# Editing a minibinder against NuoE

The starting design was a helical minibinder of 78 residues that lay with its first two helices against NuoE, a subunit of NADH-quinone oxidoreductase from the FCB group of bacteria. All structures and outcomes described here were predicted by computation, and none was measured.

Target sequence (possibly one domain of the protein): MYKKICSKYEPTKDNLIHILHEIQDTHPQHYISDEAVEEVSKYLNLPTNHIYGVLTFYSMYSTTPRGKNIIRLCESPPCYIKGSENILRKLKVLLGVETGETSKDGLFTLELSACLGVCGNAPVMMINEDVYGDLTEEKVEEIIEKYRRAQ

Starting binder sequence: SMILMKIVNAFERTVRLVQKAGKLKFMMMLMEFHRFILRRLRRAKRTEDPREKMRMLEDIHQDIEDFYREMQERIRNA

Structure prediction before any mutation:
Amino acid sequence: MYKKICSKYEPTKDNLIHILHEIQDTHPQHYISDEAVEEVSKYLNLPTNHIYGVLTFYSMYSTTPRGKNIIRLCESPPCYIKGSENILRKLKVLLGVETGETSKDGLFTLELSACLGVCGNAPVMMINEDVYGDLTEEKVEEIIEKYRRAQ
Amino acid sequence: SMILMKIVNAFERTVRLVQKAGKLKFMMMLMEFHRFILRRLRRAKRTEDPREKMRMLEDIHQDIEDFYREMQERIRNA
């Protein structure tokens, strides 16, 4: 699996981020394991501690398994200004987790992300590839229940 | 508030610029910048002196405008 992903890219340092992105996106639990780090290290001829440094520096990477549904709440300045912190507080209560944690049922992981201009309807979150804007505490509760029922 | 809307509009414009360029390296630069700006907005929120708060917000807006121009140049030269 990891060798196949690496082979899509030339073995240069410039491709480290692209390889890591594809590994994480392809993994069933959407994280970068120690095994993956070792394979990338061999492929790019980079020390493993260099790769771990990159993984810990950028908040988009996870080195632990994530839930079935990955919630990315926008923390960009527009969302912050328009009250995303209230939405974050509500999500923590609904899911029983802190930021970066996975709910006990394995159904959700709660993350903060930059909202990269997906919409102008702050506050915004994504669940997997689905975008939800104009969030209120009430909408968030409805959306979470929708995902719970679908399981 | 007028300055908060200027900040919102300036940041959203910068995001659109970086998205249009479609390159991961510029996206990574934006992610670092957004964390920097967010930290400063949180500090401004905790600041009680209205004049100090306004100066902080104006500096934030200017830094976003400067970052936008820097990104325009880098994208053009890429």

Binder residues L4, I7, V8, F11, I37, L38 and L41 gathered around a target helix bearing P77, P78, Y80 and I81. Binder Q19 and H34 reached the target loop running from A114 to A122, while the start of binder helix 2 met a separate target patch that included I17, Y58 and M60.

1. The first edit, H34N, replaced a helix 2 histidine that hydrogen-bonded to target E75 and touched target P77 and A114. The mutant outperformed the starting design in silico and was carried forward. N34 left P77, kept A114 and bonded to the backbone of E75, while binder M28 and L30 gained target I17 and C115, respectively. The shorter amide probably suited a close approach to the target backbone.

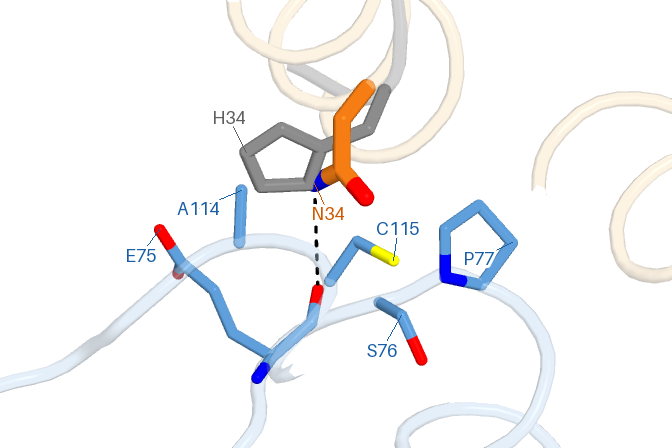
H34N beside target E75, S76, P77, A114 and C115, with the old side chain gray, the new one orange and target residues blue. These views use one predicted model apiece and draw its polar contacts as dashes; the discussion ignores those that don't recur across predictions.

2. I7M, E32P and L41R changed residues that rested on the target at I81, at F57, and at P77, Y80 and I81, respectively. The combination was predicted to be strongly deleterious and was dropped. No reliable pose emerged. Proline may have disrupted helix 2, or arginine may have put a charge into a hydrophobic contact, but the effects could not be separated.

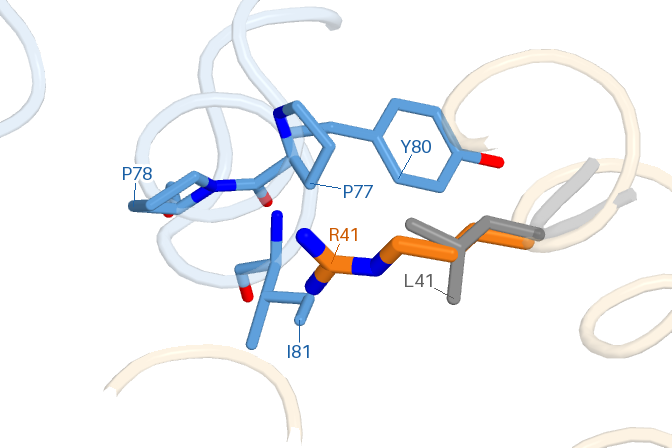
L41R, laid onto the earlier design's pose, with target P77, P78, Y80 and I81.

3. L24Y, M28W and N34V all lay in helix 2. L24 had touched target I17 and H18, M28 had met target I17, Y58 and M60, and N34 had held the bond to target E75. This mutant underperformed the best design so far in silico and was set aside. Both aromatics lost I17, and V34 lay against target P77 and A114 without the hydrogen bond. Valine's lack of a polar group plausibly contributed.

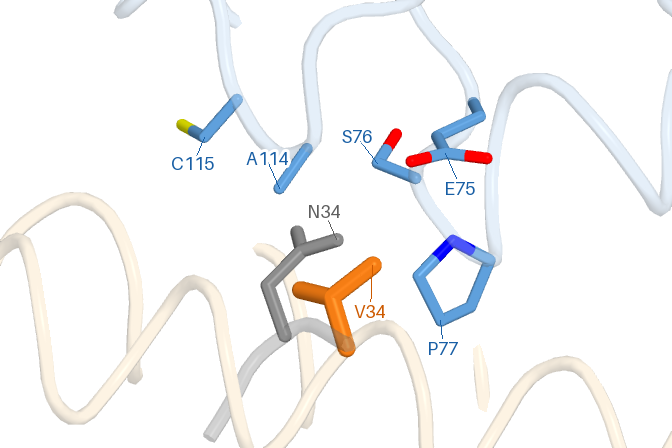
N34V with target E75, S76, P77, A114 and C115.

4. L4M, I37T and L41Y altered residues around the target helix, where L4 had met I81, I37 had met P77, and L41 had touched both along with Y80. The predicted effect was severely deleterious, and the edits were discarded. The binder could not be placed with confidence. A polar threonine and a bulky tyrosine may have fitted poorly where aliphatic side chains had been.

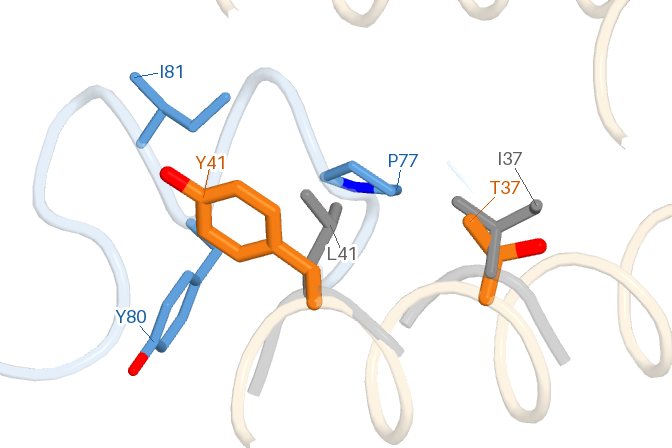
L41Y and I37T with target P77, Y80 and I81.

5. F36L and A44V in helix 2 came with E52K in helix 3, all at positions without a lasting target contact. They were predicted to be neutral and were not kept. The new side chains also stayed off the target, which probably explained the result, although binder L30 lost its contact with target C115.

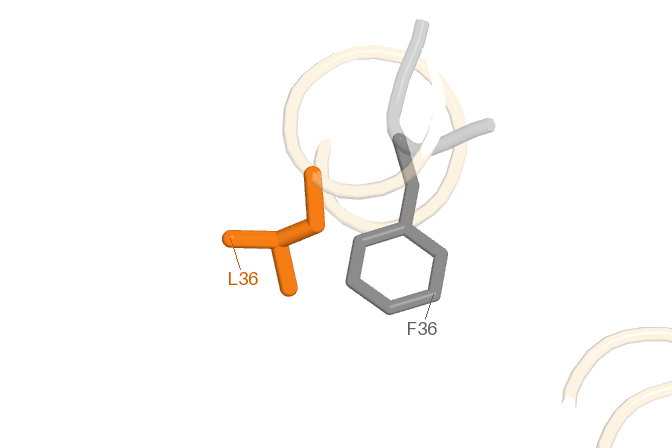
F36L, with no target residue near enough to draw.

6. In helix 1, I7M, F11I and V15L replaced residues touching the target at I81, at P77 and P78, and at C115, respectively. The mutant roughly matched the best design so far in silico and was not adopted. M7 and I11 kept the same partners, and L15 moved to target G117 and C119. Binder N34 lost its hydrogen bond and E12 left target P78, but new contacts from binder N34 to target P77 and binder R35 to target A114 may have compensated.

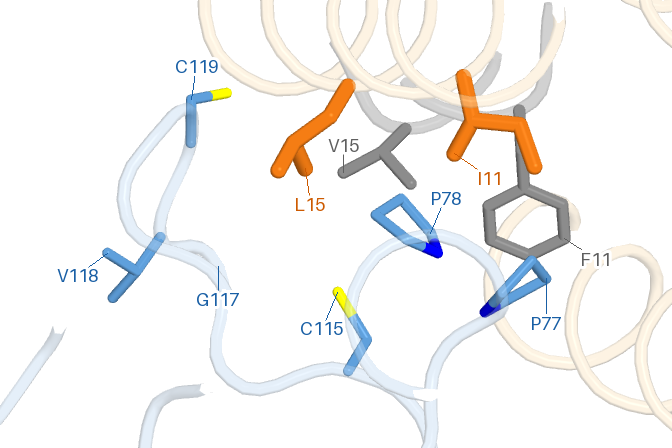
V15L and F11I with target P77, P78, C115, G117, V118 and C119.

7. L4E, Q19W and L38M came next. L4 had touched target I81, Q19 had hydrogen-bonded to the backbone of target G117, and L38 had met target E75 and Y80. Predicted to be beneficial together, all three were carried forward. E4 still touched I81, W19 traded the bond for contact with target C115, L116 and G117, and M38 added target S76 and P77. Wider coverage by the flat indole and flexible methionine was a likely reason.

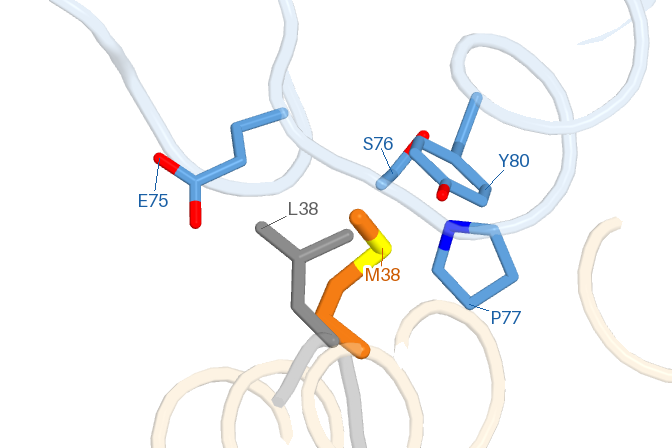
L38M with target E75, S76, P77 and Y80.

8. M5E, V8I and E12Y changed helix 1, where M5 had grazed target K82, V8 had met target P78 and I81, and E12 had met target P78 and C119. The mutant outperformed the best design so far in silico and replaced it. E5 made no stable contact, I8 added K82, and Y12 added target G120, hydrogen-bonding to its backbone. Binder K45 also reached target Y80. Fuller packing and the new bond probably both helped.

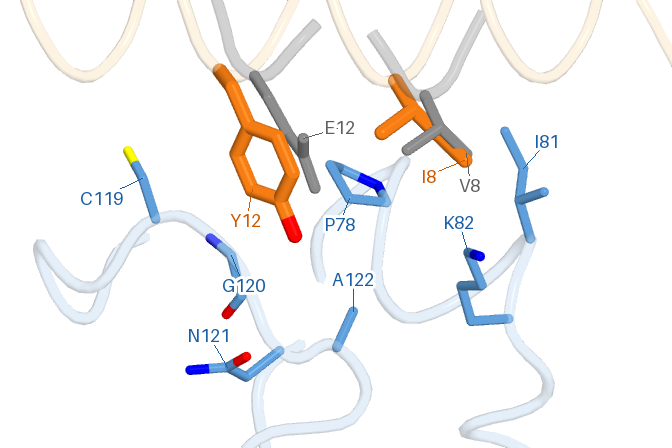
E12Y and V8I with target P78, I81, K82, C119, G120, N121 and A122.

9. I8P, M28I and N34T replaced the isoleucine on target P78, I81 and K82, the methionine on target I17, Y58 and M60, and the asparagine bonded to target E75. In silico, the mutant underperformed by a wide margin, and it was dropped. P8 lost K82, I28 kept only Y58, and T34 lacked the hydrogen bond. Binder R35 also lost a bond to the backbone of target F57. Proline may have compounded these losses by distorting helix 1.

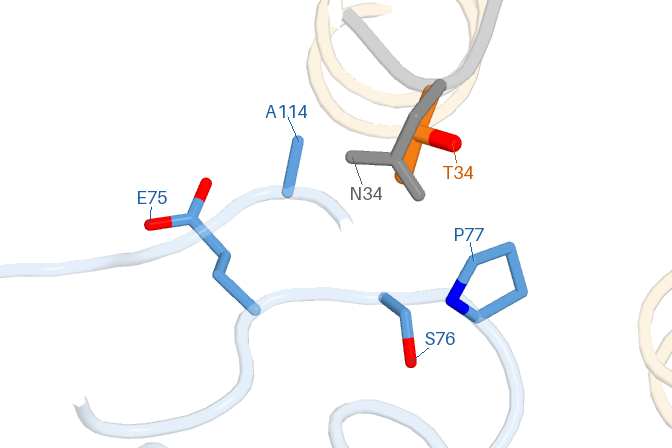
N34T with target E75, S76, P77 and A114.

10. M28R, L30Y and M31R clustered in helix 2. M28 had touched target I17, Y58 and M60, L30 had only brushed target C115, and M31 had met target M60 and A114. The set was predicted to be beneficial and was retained. R28 had no steady partner, Y30 hydrogen-bonded to the backbone of A114, and R31 lay against C115. A better hold on the target loop seemingly outweighed the lost contacts around target M60 and the loss of the bond from binder R35 to target F57.

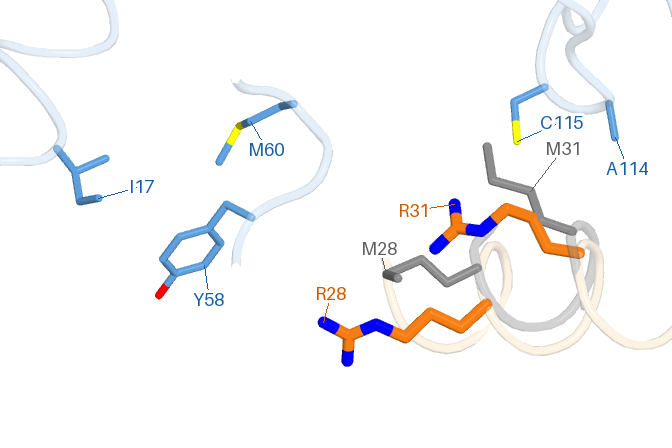
M31R and M28R with target I17, Y58, M60, A114 and C115.

11. R74K changed a helix 3 residue with no persistent target contact. The prediction was neutral, and the edit was left behind. K74 likewise stayed off the target, so this charge-preserving swap presumably had little to affect.

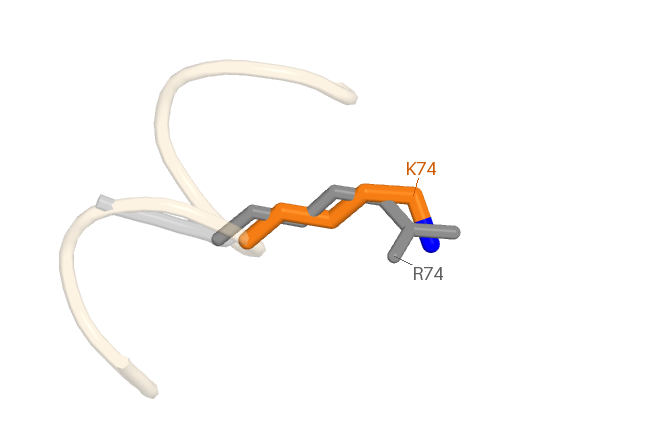
R74K, with no target residue close enough to show.

12. R42K replaced a helix 2 arginine lying against target Y80. The mutant was about level with the best design so far in silico, so R42 stayed. K42 made the same contact, suggesting that either long, basic side chain could rest on the ring.

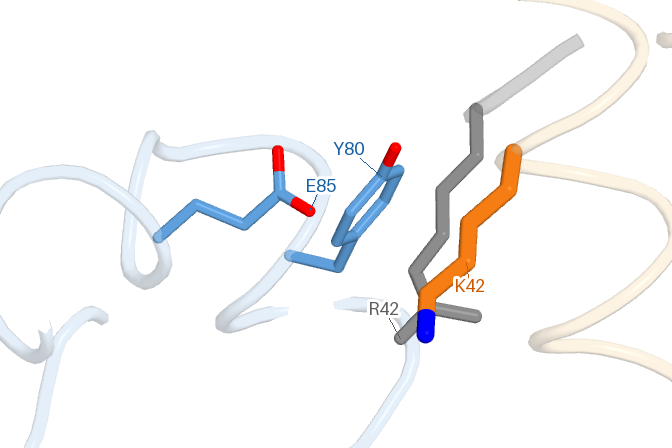
R42K with target Y80 and E85.

13. E4M, V15S and I37Y altered residues that met the target at I81, at G117 and C119, and at P77, respectively. They were predicted to be highly deleterious and were rejected. With no dependable pose, contacts offered no explanation. Serine may have been too small and polar for the loop contact, or tyrosine too large beside P77. Mutant 4 had also introduced M4 and replaced I37, with a similar result.

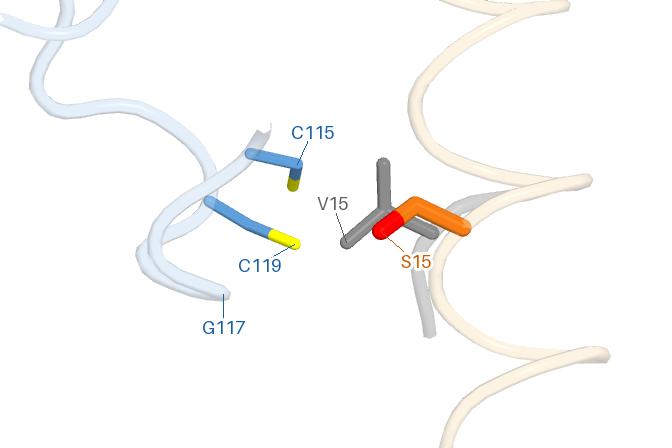
V15S with target C115, G117 and C119.

14. K20R in helix 1 and M54Q in helix 3 accompanied R42K, and of the old residues only R42 had a steady partner, target Y80. The combination was predicted to be neutral and was not taken forward. K42 kept Y80 and binder K45 regained it. R20 and Q54 stayed off the target, probably leaving the interface much as it was.

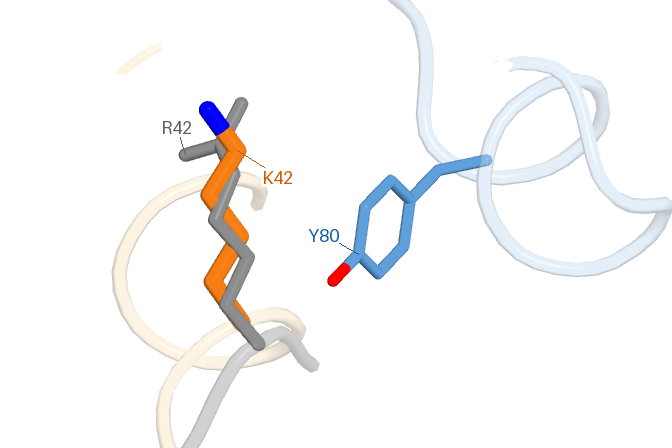
R42K with target Y80.

15. Y12F removed the hydroxyl from a residue that touched target P78, C119 and G120 and bonded to the G120 backbone. This mutant underperformed in silico, and Y12 remained. F12 kept P78 and C119 but lost both the contact and the bond with G120. Because the edit stood alone, it pointed to the hydroxyl as a useful part of the modelled interface.

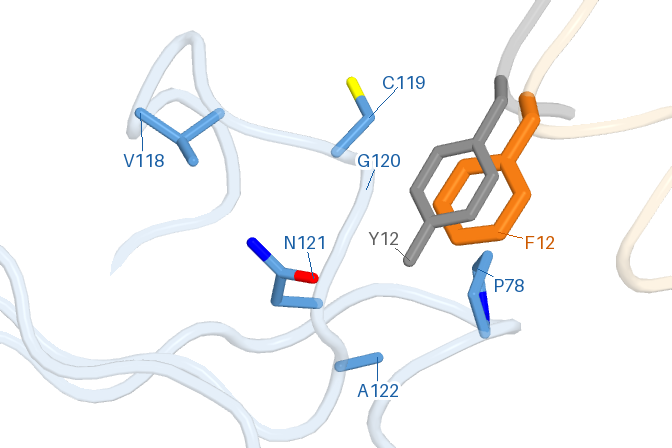
Y12F with target P78, V118, C119, G120, N121 and A122.

16. I8Y, Y12W and R42L replaced the isoleucine on target P78, I81 and K82, the tyrosine bridging target P78 and G120, and the arginine on target Y80. The mutant greatly underperformed the best design so far in silico and was discarded. Y8 and L42 kept their partners, but W12 lost P78 and the G120 bond. Binder E4 and V15 left target I81 and C119, respectively, and binder N34 lost its hydrogen bond. The larger rings may have pushed the binder out of position.

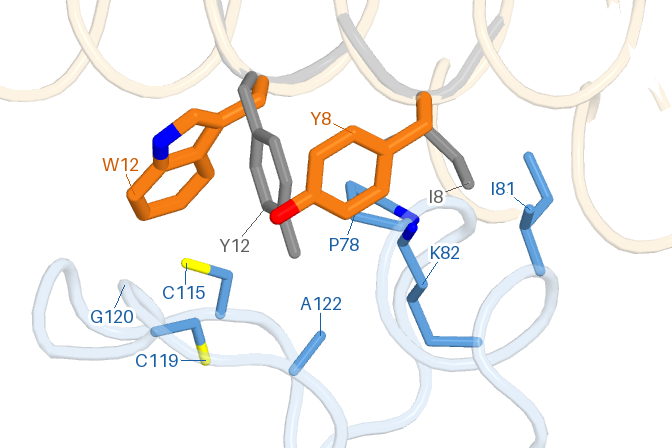
Y12W and I8Y, with the old binder laid onto the new pose, beside target P78, I81, K82, C115, C119, G120 and A122.

The best design overall was mutant 10, which carried L4E, M5E, V8I, E12Y, Q19W, M28R, L30Y, M31R, H34N and L38M. It far outperformed the starting design in silico, and its interface was predicted with confidence.

Final binder sequence: SMIEEKIINAFYRTVRLVWKAGKLKFMRMYREFNRFIMRRLRRAKRTEDPREKMRMLEDIHQDIEDFYREMQERIRNA

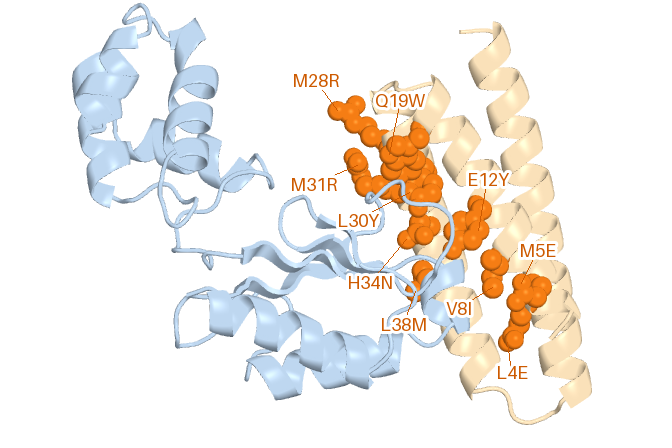
The final complex, with the target pale blue, the binder pale orange and side chains that differ from the start as orange spheres.

The predictions favored a hydrophobic surface around target P77, P78, Y80 and I81, supplied by binder I7, I8, F11, I37, M38 and L41, with binder V15 and W19 covering the loop around target G117. They also favored side chains able to hydrogen-bond to the target backbone: binder Y12 to G120, Y30 to A114 and N34 to E75. Single edits supported Y12 and N34, whereas Y30 arrived in a group. In the final model, binder E5 and K45 formed salt bridges with target K82 and E85, respectively. Binder position 42 accepted arginine or lysine, and contact around target M60 appeared dispensable.

The predictions disfavored removing the Y12 hydroxyl. With less certainty about each edit, they also disfavored proline within the binding helices, valine or threonine at binder position 34, serine at 15, larger rings at 8 and 12 together, and polar, charged or aromatic replacements for I37 and L41.